# Nanobody substitutions against a bacterial dUTPase

The target was a bacterial deoxyuridine 5'-triphosphate nucleotidohydrolase (dUTPase), and the binder was a nanobody. Every structure and outcome here was computed, and none was measured.

Target sequence: MNADKIMIELKIKLLDESLAMPRYQHEGDAGLDLPSRIDFTLEPGERATIPTGIAVAIPRGYAGFVLIRSGLAARHGISCVNSPGLIDADYRGEIAVIMINTDKREPLHIHRGDRIAQLVIQKVEEATLLRVKELDETARGEGGFGSTGRAS

Starting nanobody: QVQLVESGGGLVQAGGSLRLSCAASGRNLSKYSFGWFRQAQGKEREFVATILAYDGSTYYTNSVKGRFTISRDDATNTVYLQMNSLKPEDTAIYYCAALNVGGSFTAREPDIYDYWGQGTQVTVSS

This is the structural model for those sequences.
Amino acid sequence: MNADKIMIELKIKLLDESLAMPRYQHEGDAGLDLPSRIDFTLEPGERATIPTGIAVAIPRGYAGFVLIRSGLAARHGISCVNSPGLIDADYRGEIAVIMINTDKREPLHIHRGDRIAQLVIQKVEEATLLRVKELDETARGEGGFGSTGRAS
Amino acid sequence: QVQLVESGGGLVQAGGSLRLSCAASGRNLSKYSFGWFRQAQGKEREFVATILAYDGSTYYTNSVKGRFTISRDDATNTVYLQMNSLKPEDTAIYYCAALNVGGSFTAREPDIYDYWGQGTQVTVSS
């Protein structure tokens, strides 16, 4: 029993009713599978916008993130150009995957219905912006990329 | 590397018709969705019509539905915009654009299109 699990309601519109309803493959999976709506060959170096046939209504306070499946990335060198893709709560359009084939030689053959990406729904904060002239000092300071600040 | 050249613009009286053409050249043109966009003086470029690569579906902005028709002739690699019942509000520079694939909603967004023509002026007098 998952009594402590908090579930949101995600309304899904199937713009292409001949594709299967998307789903989480296993309990606890972070991402919902997104299919390709089309057959498409993505040539080496090619960028294309691949329709999924799916639109969603993400609740306010949340966003959707579109990620390439790790198998496509690892085995075929496939990426999202806008990785991750961001789906705002008020977006009602078709989710599309902006794919690029970074492999220098091998095309990727995408078949209609293939799982090409996944959608992760996550809480996001809307920040109130306060313009300042200075930022507070920290041990890290202006350091990044693994730098260490000095303790005083 | 797709090249797009628009033609067929001009001056027309309200209620009249014009047919715009967009000659496309390049490789793998059958993969591309094509759109018509327009920009009136002092305004943002706006979506007019699109025809999708993978199923030939067409979509129109509300103000032109029933008056404008987008089509493509794959034998000549030409995209058309038939504009009927023209109104002074239709006065603008009309641009043809190409997008590698695209969906019904993404193909309406001008910023996602990769290739653009130089535009053709349409002026509708009252």

Numbering runs sequentially along each chain, without an antibody scheme. All substitutions were in the nanobody.

The starting design laid CDR3 along a target strand, with N100 and G102 hydrogen-bonding backbone to backbone with the target's T49. Further along the loop, S104 and F105 met target E94, and D114 paired with target R47. K31 in CDR1 reached target F40, T41 and E46, while Y54 in CDR2 covered target R37, I38 and P51. This design served as the first lead.

## 1. Y54F, L99P, T106D

Y54 hydrogen-bonded to target R37, while L99 and T106 in CDR3 only grazed the target around T49. The modelled interface deteriorated sharply, leaving no reliable pose. Losing the tyrosine hydroxyl, constraining the backbone with proline or placing an acid near target E94 could each have been responsible.

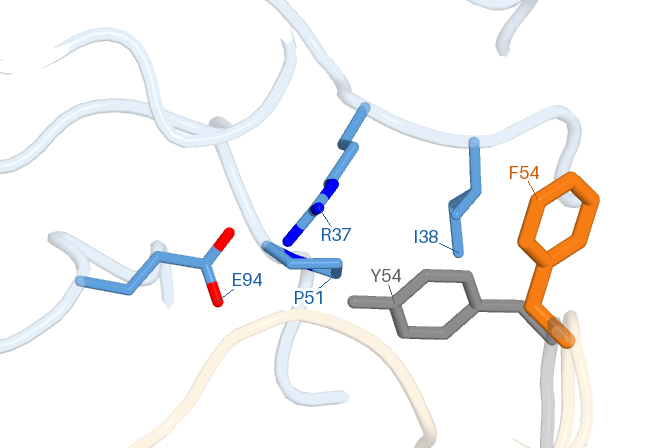
Y54F overlaid on the lead's pose near target R37, I38 and P51, with the old side chain gray, the new one orange and target residues blue. These views use one predicted model apiece and draw its polar contacts as dashes; a bond that most other predictions lack is treated as absent in the text.

## 2. N100D

N100 hydrogen-bonded to the target's E46 and R47 backbone and rested against A48. The mutant was predicted to bind far more weakly and could not be placed with confidence. Aspartate keeps the shape but lacks the amide donor, and its charge probably repelled E46.

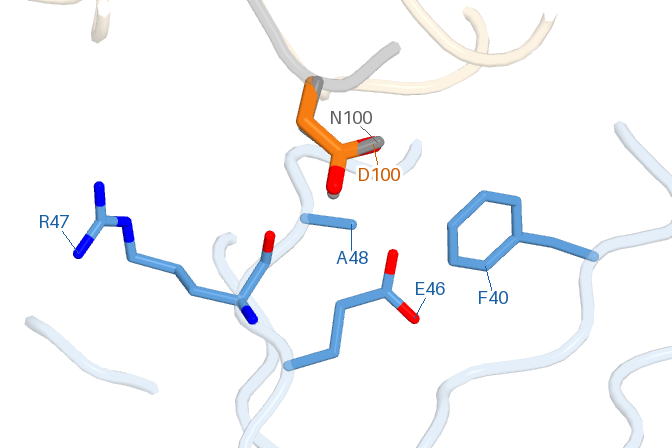
N100D overlaid on the lead's pose beside target E46, R47 and A48.

## 3. V101A

V101 in CDR3 sat against target I38, F40, T49 and P51. The modelled interface improved, and V101A was carried forward. Alanine retained only the F40 contact, while the binder's T106 settled onto target T49. The smaller side chain may have let the loop seat more comfortably.

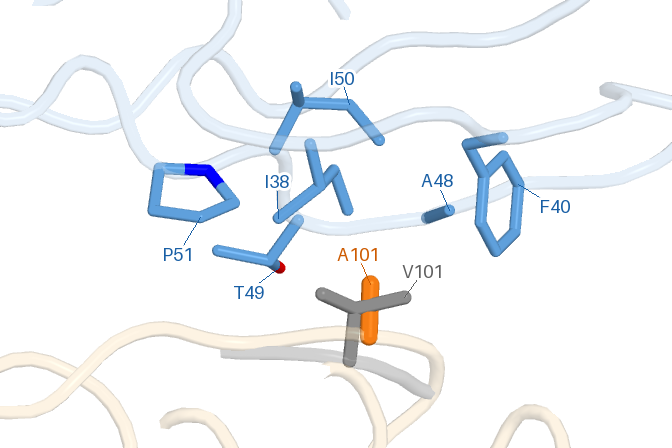
V101A among target I38, F40, T49 and P51.

## 4. Y54Q, L99V, G103R

Y54 lay across target R37, I38 and P51. L99 skimmed target T49, and G103 skimmed P51 and E94. This mutant badly underperformed the current lead in silico, with no dependable pose. Loss of the aromatic ring or crowding by arginine was plausible, but neither was isolated.

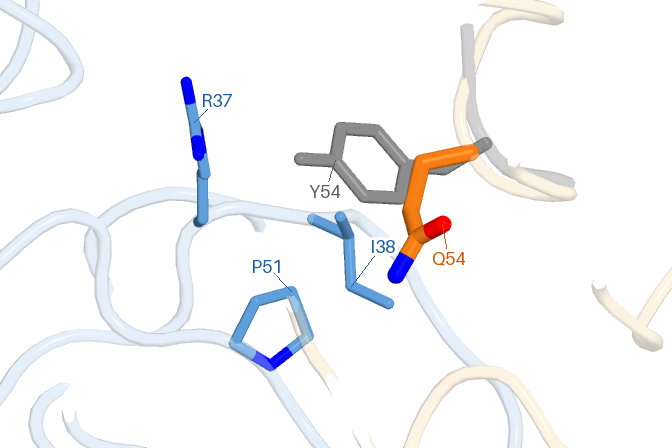
Y54Q overlaid on the lead's pose near target R37, I38 and P51.

## 5. Y54L, S104A, F105M

Y54 bonded to target R37, the S104 backbone bonded to target E94, and F105 touched target L15, G93 and E94. Together the substitutions were expected to hurt greatly, and no convincing complex emerged. Flat aromatic packing may have been lost on both sides of the interface at once.

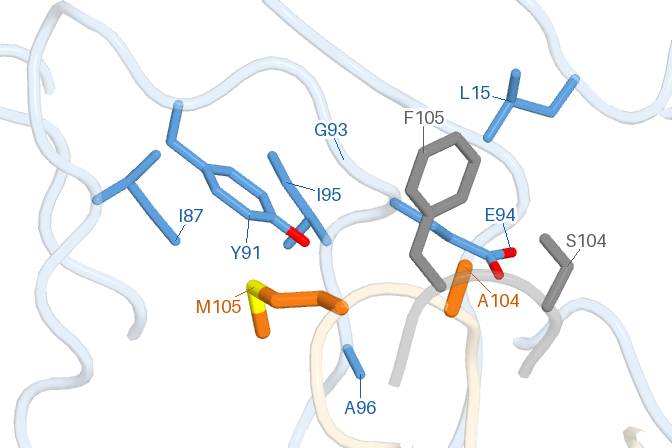
F105M and S104A near target L15, G93 and E94.

## 6. L99N, N100R, R108G

L99 brushed target T49, N100 bonded to target E46 and R47, and R108 in CDR3 had no lasting target contact. Predicted binding was much weaker, and the pose became uncertain. Arginine at 100 could in principle pair with E46 but may have been too long, although the other substitutions could also have contributed.

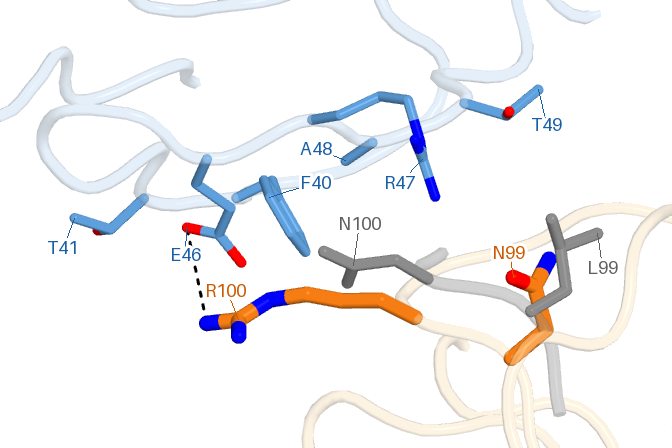
N100R and L99N near target E46, R47 and T49.

## 7. T106V

In the current lead, T106 rested on target T49. The modelled interface deteriorated severely and no longer held a credible pose. Valine is close to threonine in size, and the hydroxyl had shown no bond to the target, so the contacts did not explain this result.

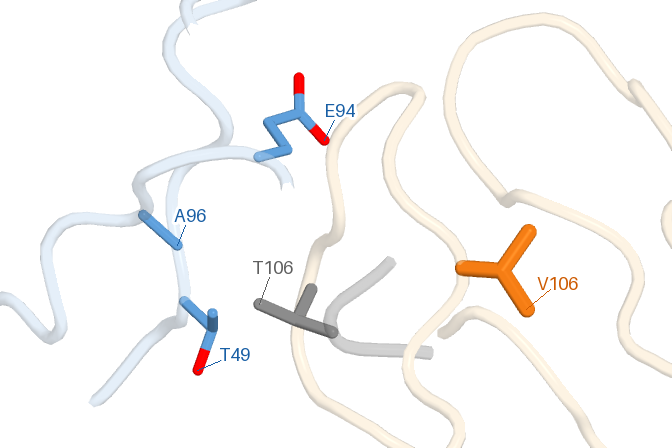
T106V overlaid on the lead's pose near target T49, E94 and A96.

## 8. N100T

N100 hydrogen-bonded to target E46, R47 and T49. The mutant underperformed in silico. Threonine kept the backbone pairing with T49 and touched target F40 and A48, but the bonds to E46 and R47 disappeared. Its short hydroxyl arm probably could not stand in for the amide.

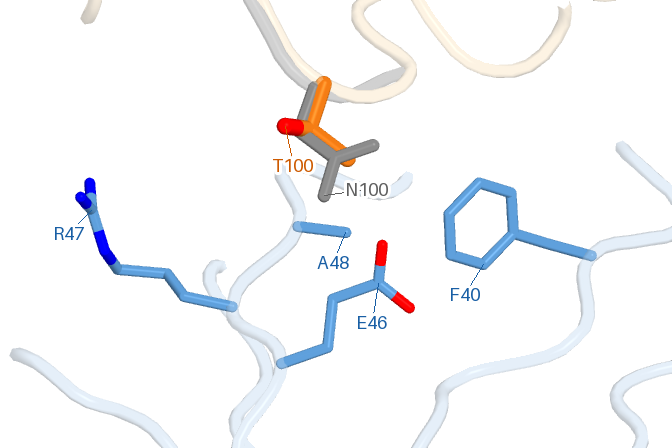
N100T beside target F40, E46, R47 and A48.

## 9. I112L

I112 in CDR3 leaned on target T49. Predicted binding was essentially unchanged, and the lead was kept. Leucine left T49 and only brushed target I98, suggesting that the original contact contributed little.

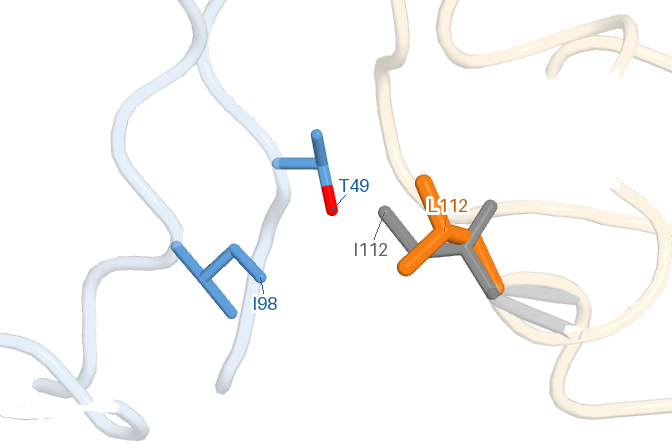
I112L near target T49 and I98.

## 10. K31R, G102R, F105W

K31 formed a salt bridge with target E46, G102 paired with the target's T49 backbone, and F105 lay against target L15, G93 and E94. The combination was expected to hurt badly and gave no trustworthy pose. All three substitutions added bulk, which may have pushed the binder off the strand.

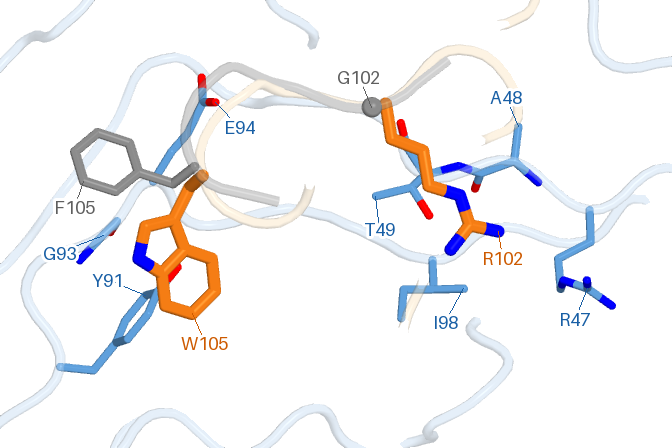
F105W and G102R overlaid on the lead's pose near target T49, G93 and E94.

## 11. Y54H, G103F, S104H

Y54 covered target R37, I38 and P51, G103 lay just within reach of P51, and the S104 backbone bonded to target E94. In silico, the mutant fell far short of the current lead, with its placement unresolved. Rings at 103 and 104 may have crowded the loop, though the loss of tyrosine could not be separated from them.

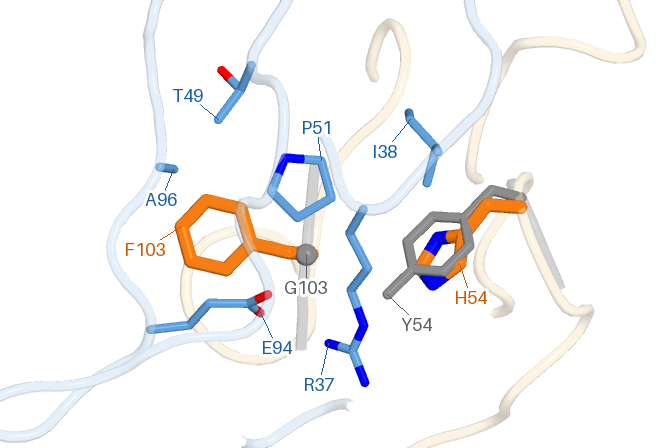
G103F and Y54H near target R37, I38, P51 and E94.

## 12. R108G

R108 made no persistent contact with the target. The mutant was predicted to bind much more tightly and became the current lead, alongside the retained V101A.

Glycine did not touch the target either, but other CDR3 contacts shifted. L99 settled onto target T49, and S104 added a side-chain hydrogen bond to target E94. F105 left target L15 and G93 and now lay on T49, P51, E94 and A96, while T106 came off T49. Glycine's backbone freedom probably allowed a better loop shape. The same substitution had been in mutant 6, where its companions apparently masked any benefit.

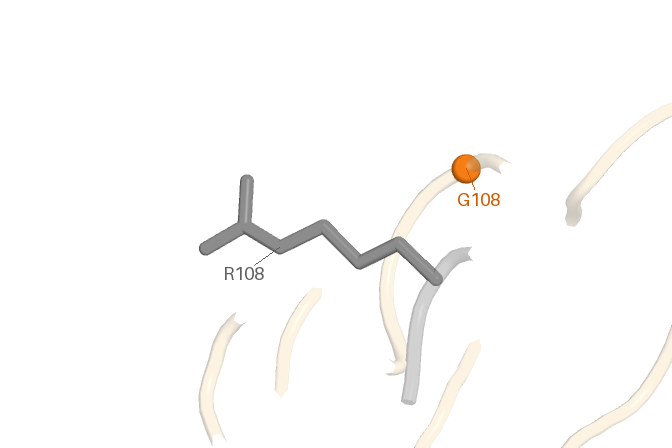
R108G, with no target residue close enough to be drawn.

## 13. S104T

S104 now bonded to target E94 through both backbone and side chain. The modelled interface was about as good as before, and serine stayed. Threonine preserved both kinds of bond, so its extra methyl group seemed to be tolerated without adding anything.

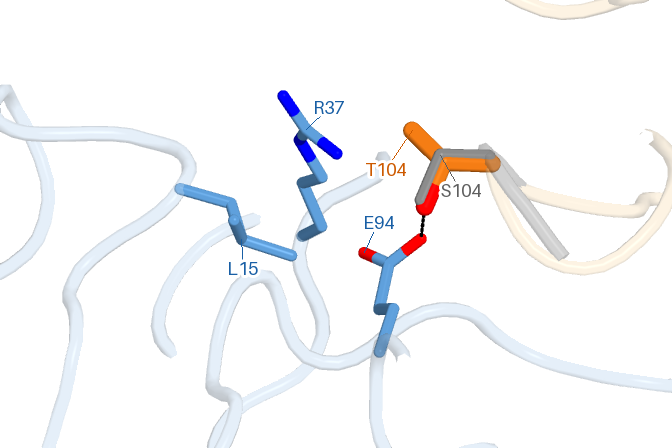
S104T near target L15, R37 and E94.

## 14. F105L

F105 lay on target T49, P51, E94 and A96. Predicted binding weakened greatly. Leucine only grazed E94, and the binder's Y54 lost its packing against target R37. Hydrophobicity alone was apparently insufficient, and the broad ring may also have steadied the neighbouring interface.

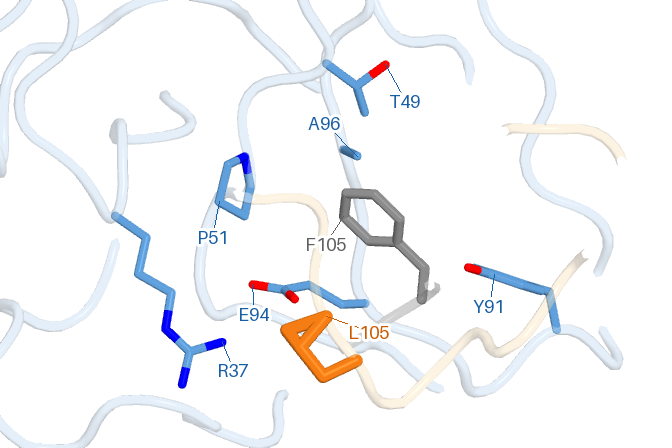
F105L near target T49, P51, E94 and A96.

## 15. N100Y

N100 still bonded to target E46 and the R47 and T49 backbones. The mutant underperformed heavily in silico, with no well-defined pose. Tyrosine was probably too large. Taken with the aspartate, arginine and threonine mutants, this suggested a site suited to a compact, neutral amide.

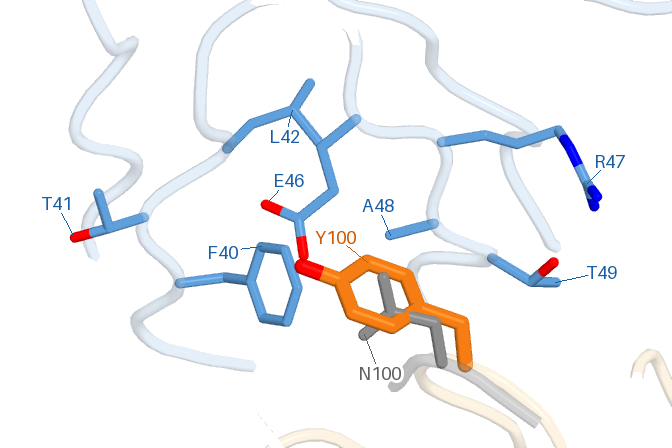
N100Y overlaid on the lead's pose near target F40, E46, R47 and A48.

## 16. N28K, K31S, D114S

N28 in CDR1 had no stable target contact. K31 touched target F40, bonded to the T41 backbone and paired with E46, while D114 formed a salt bridge with target R47. The modelled interface improved, and all three substitutions entered the current lead.

K28 took over the T41 bond and the E46 salt bridge, S31 stayed against F40, and the binder's N100 also gained contact with F40. S114 scarcely reached R47. Lysine may have approached E46 more favorably from position 28, but no substitution was tested alone.

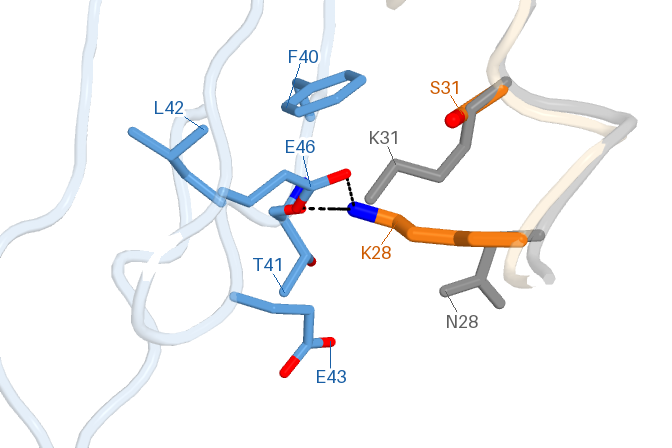
K31S and N28K near target F40, T41 and E46.

## 17. G102R

G102 paired its backbone with that of target T49. The substitution was expected to hurt severely, and no reliable complex was found. A long side chain probably could not fit where the backbones met. This substitution alone could have accounted for the outcome of mutant 10.

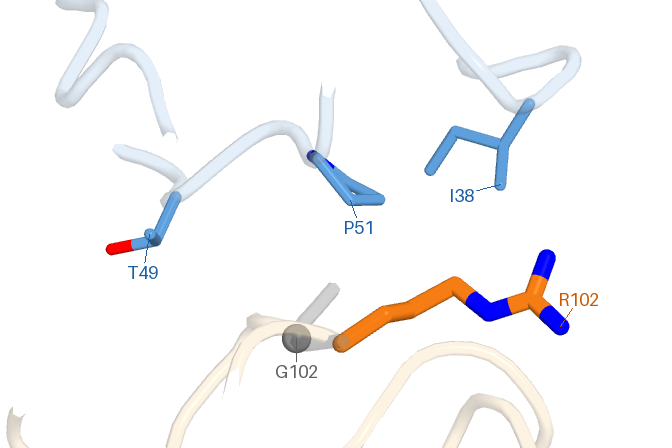
G102R near target I38, T49 and P51.

## The final design

The best design was mutant 16, carrying N28K, K31S, V101A, R108G and D114S. It far outperformed the starting nanobody in silico, and its interface was predicted with confidence.

Final nanobody: QVQLVESGGGLVQAGGSLRLSCAASGRKLSSYSFGWFRQAQGKEREFVATILAYDGSTYYTNSVKGRFTISRDDATNTVYLQMNSLKPEDTAIYYCAALNAGGSFTAGEPDIYSYWGQGTQVTVSS

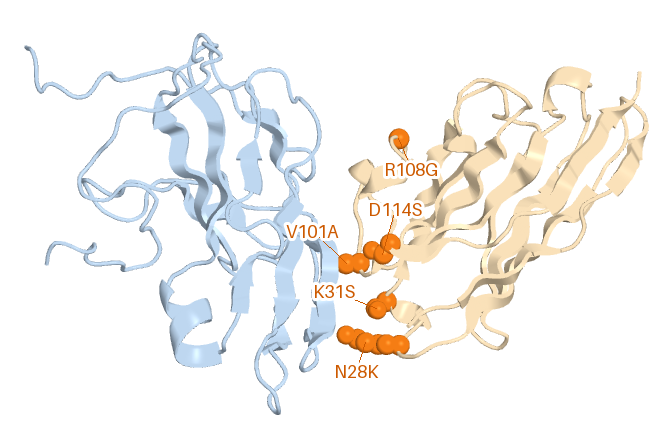
The final complex, with the target pale blue, the binder pale orange and side chains that differ from the start as orange spheres.

## What this target wants from a binder

The predictions favored a CDR3 that pairs backbones with target T49 through binder positions 100 and 102. They preferred asparagine at 100 for bonding to target E46 and R47, a small alanine at 101 against F40, and glycine at 102. A small hydroxyl side chain at 104, serine or threonine, suited target E94, and phenylalanine at 105 covered T49, P51 and A96. Away from the contact surface, glycine at 108 was strongly favored, probably through loop shape.

In CDR1, the best model presented a lysine to target T41 and E46 from position 28. Y54 remained on target R37, I38 and P51, although its replacements were only tried in combinations. The contact from I112 appeared dispensable, and the best design did without the D114 salt bridge.

The predictions argued against an acid or a large residue at 100, arginine at 102 and leucine at 105. Valine at 106 was also disfavored, though it was tested only before the loop rearranged.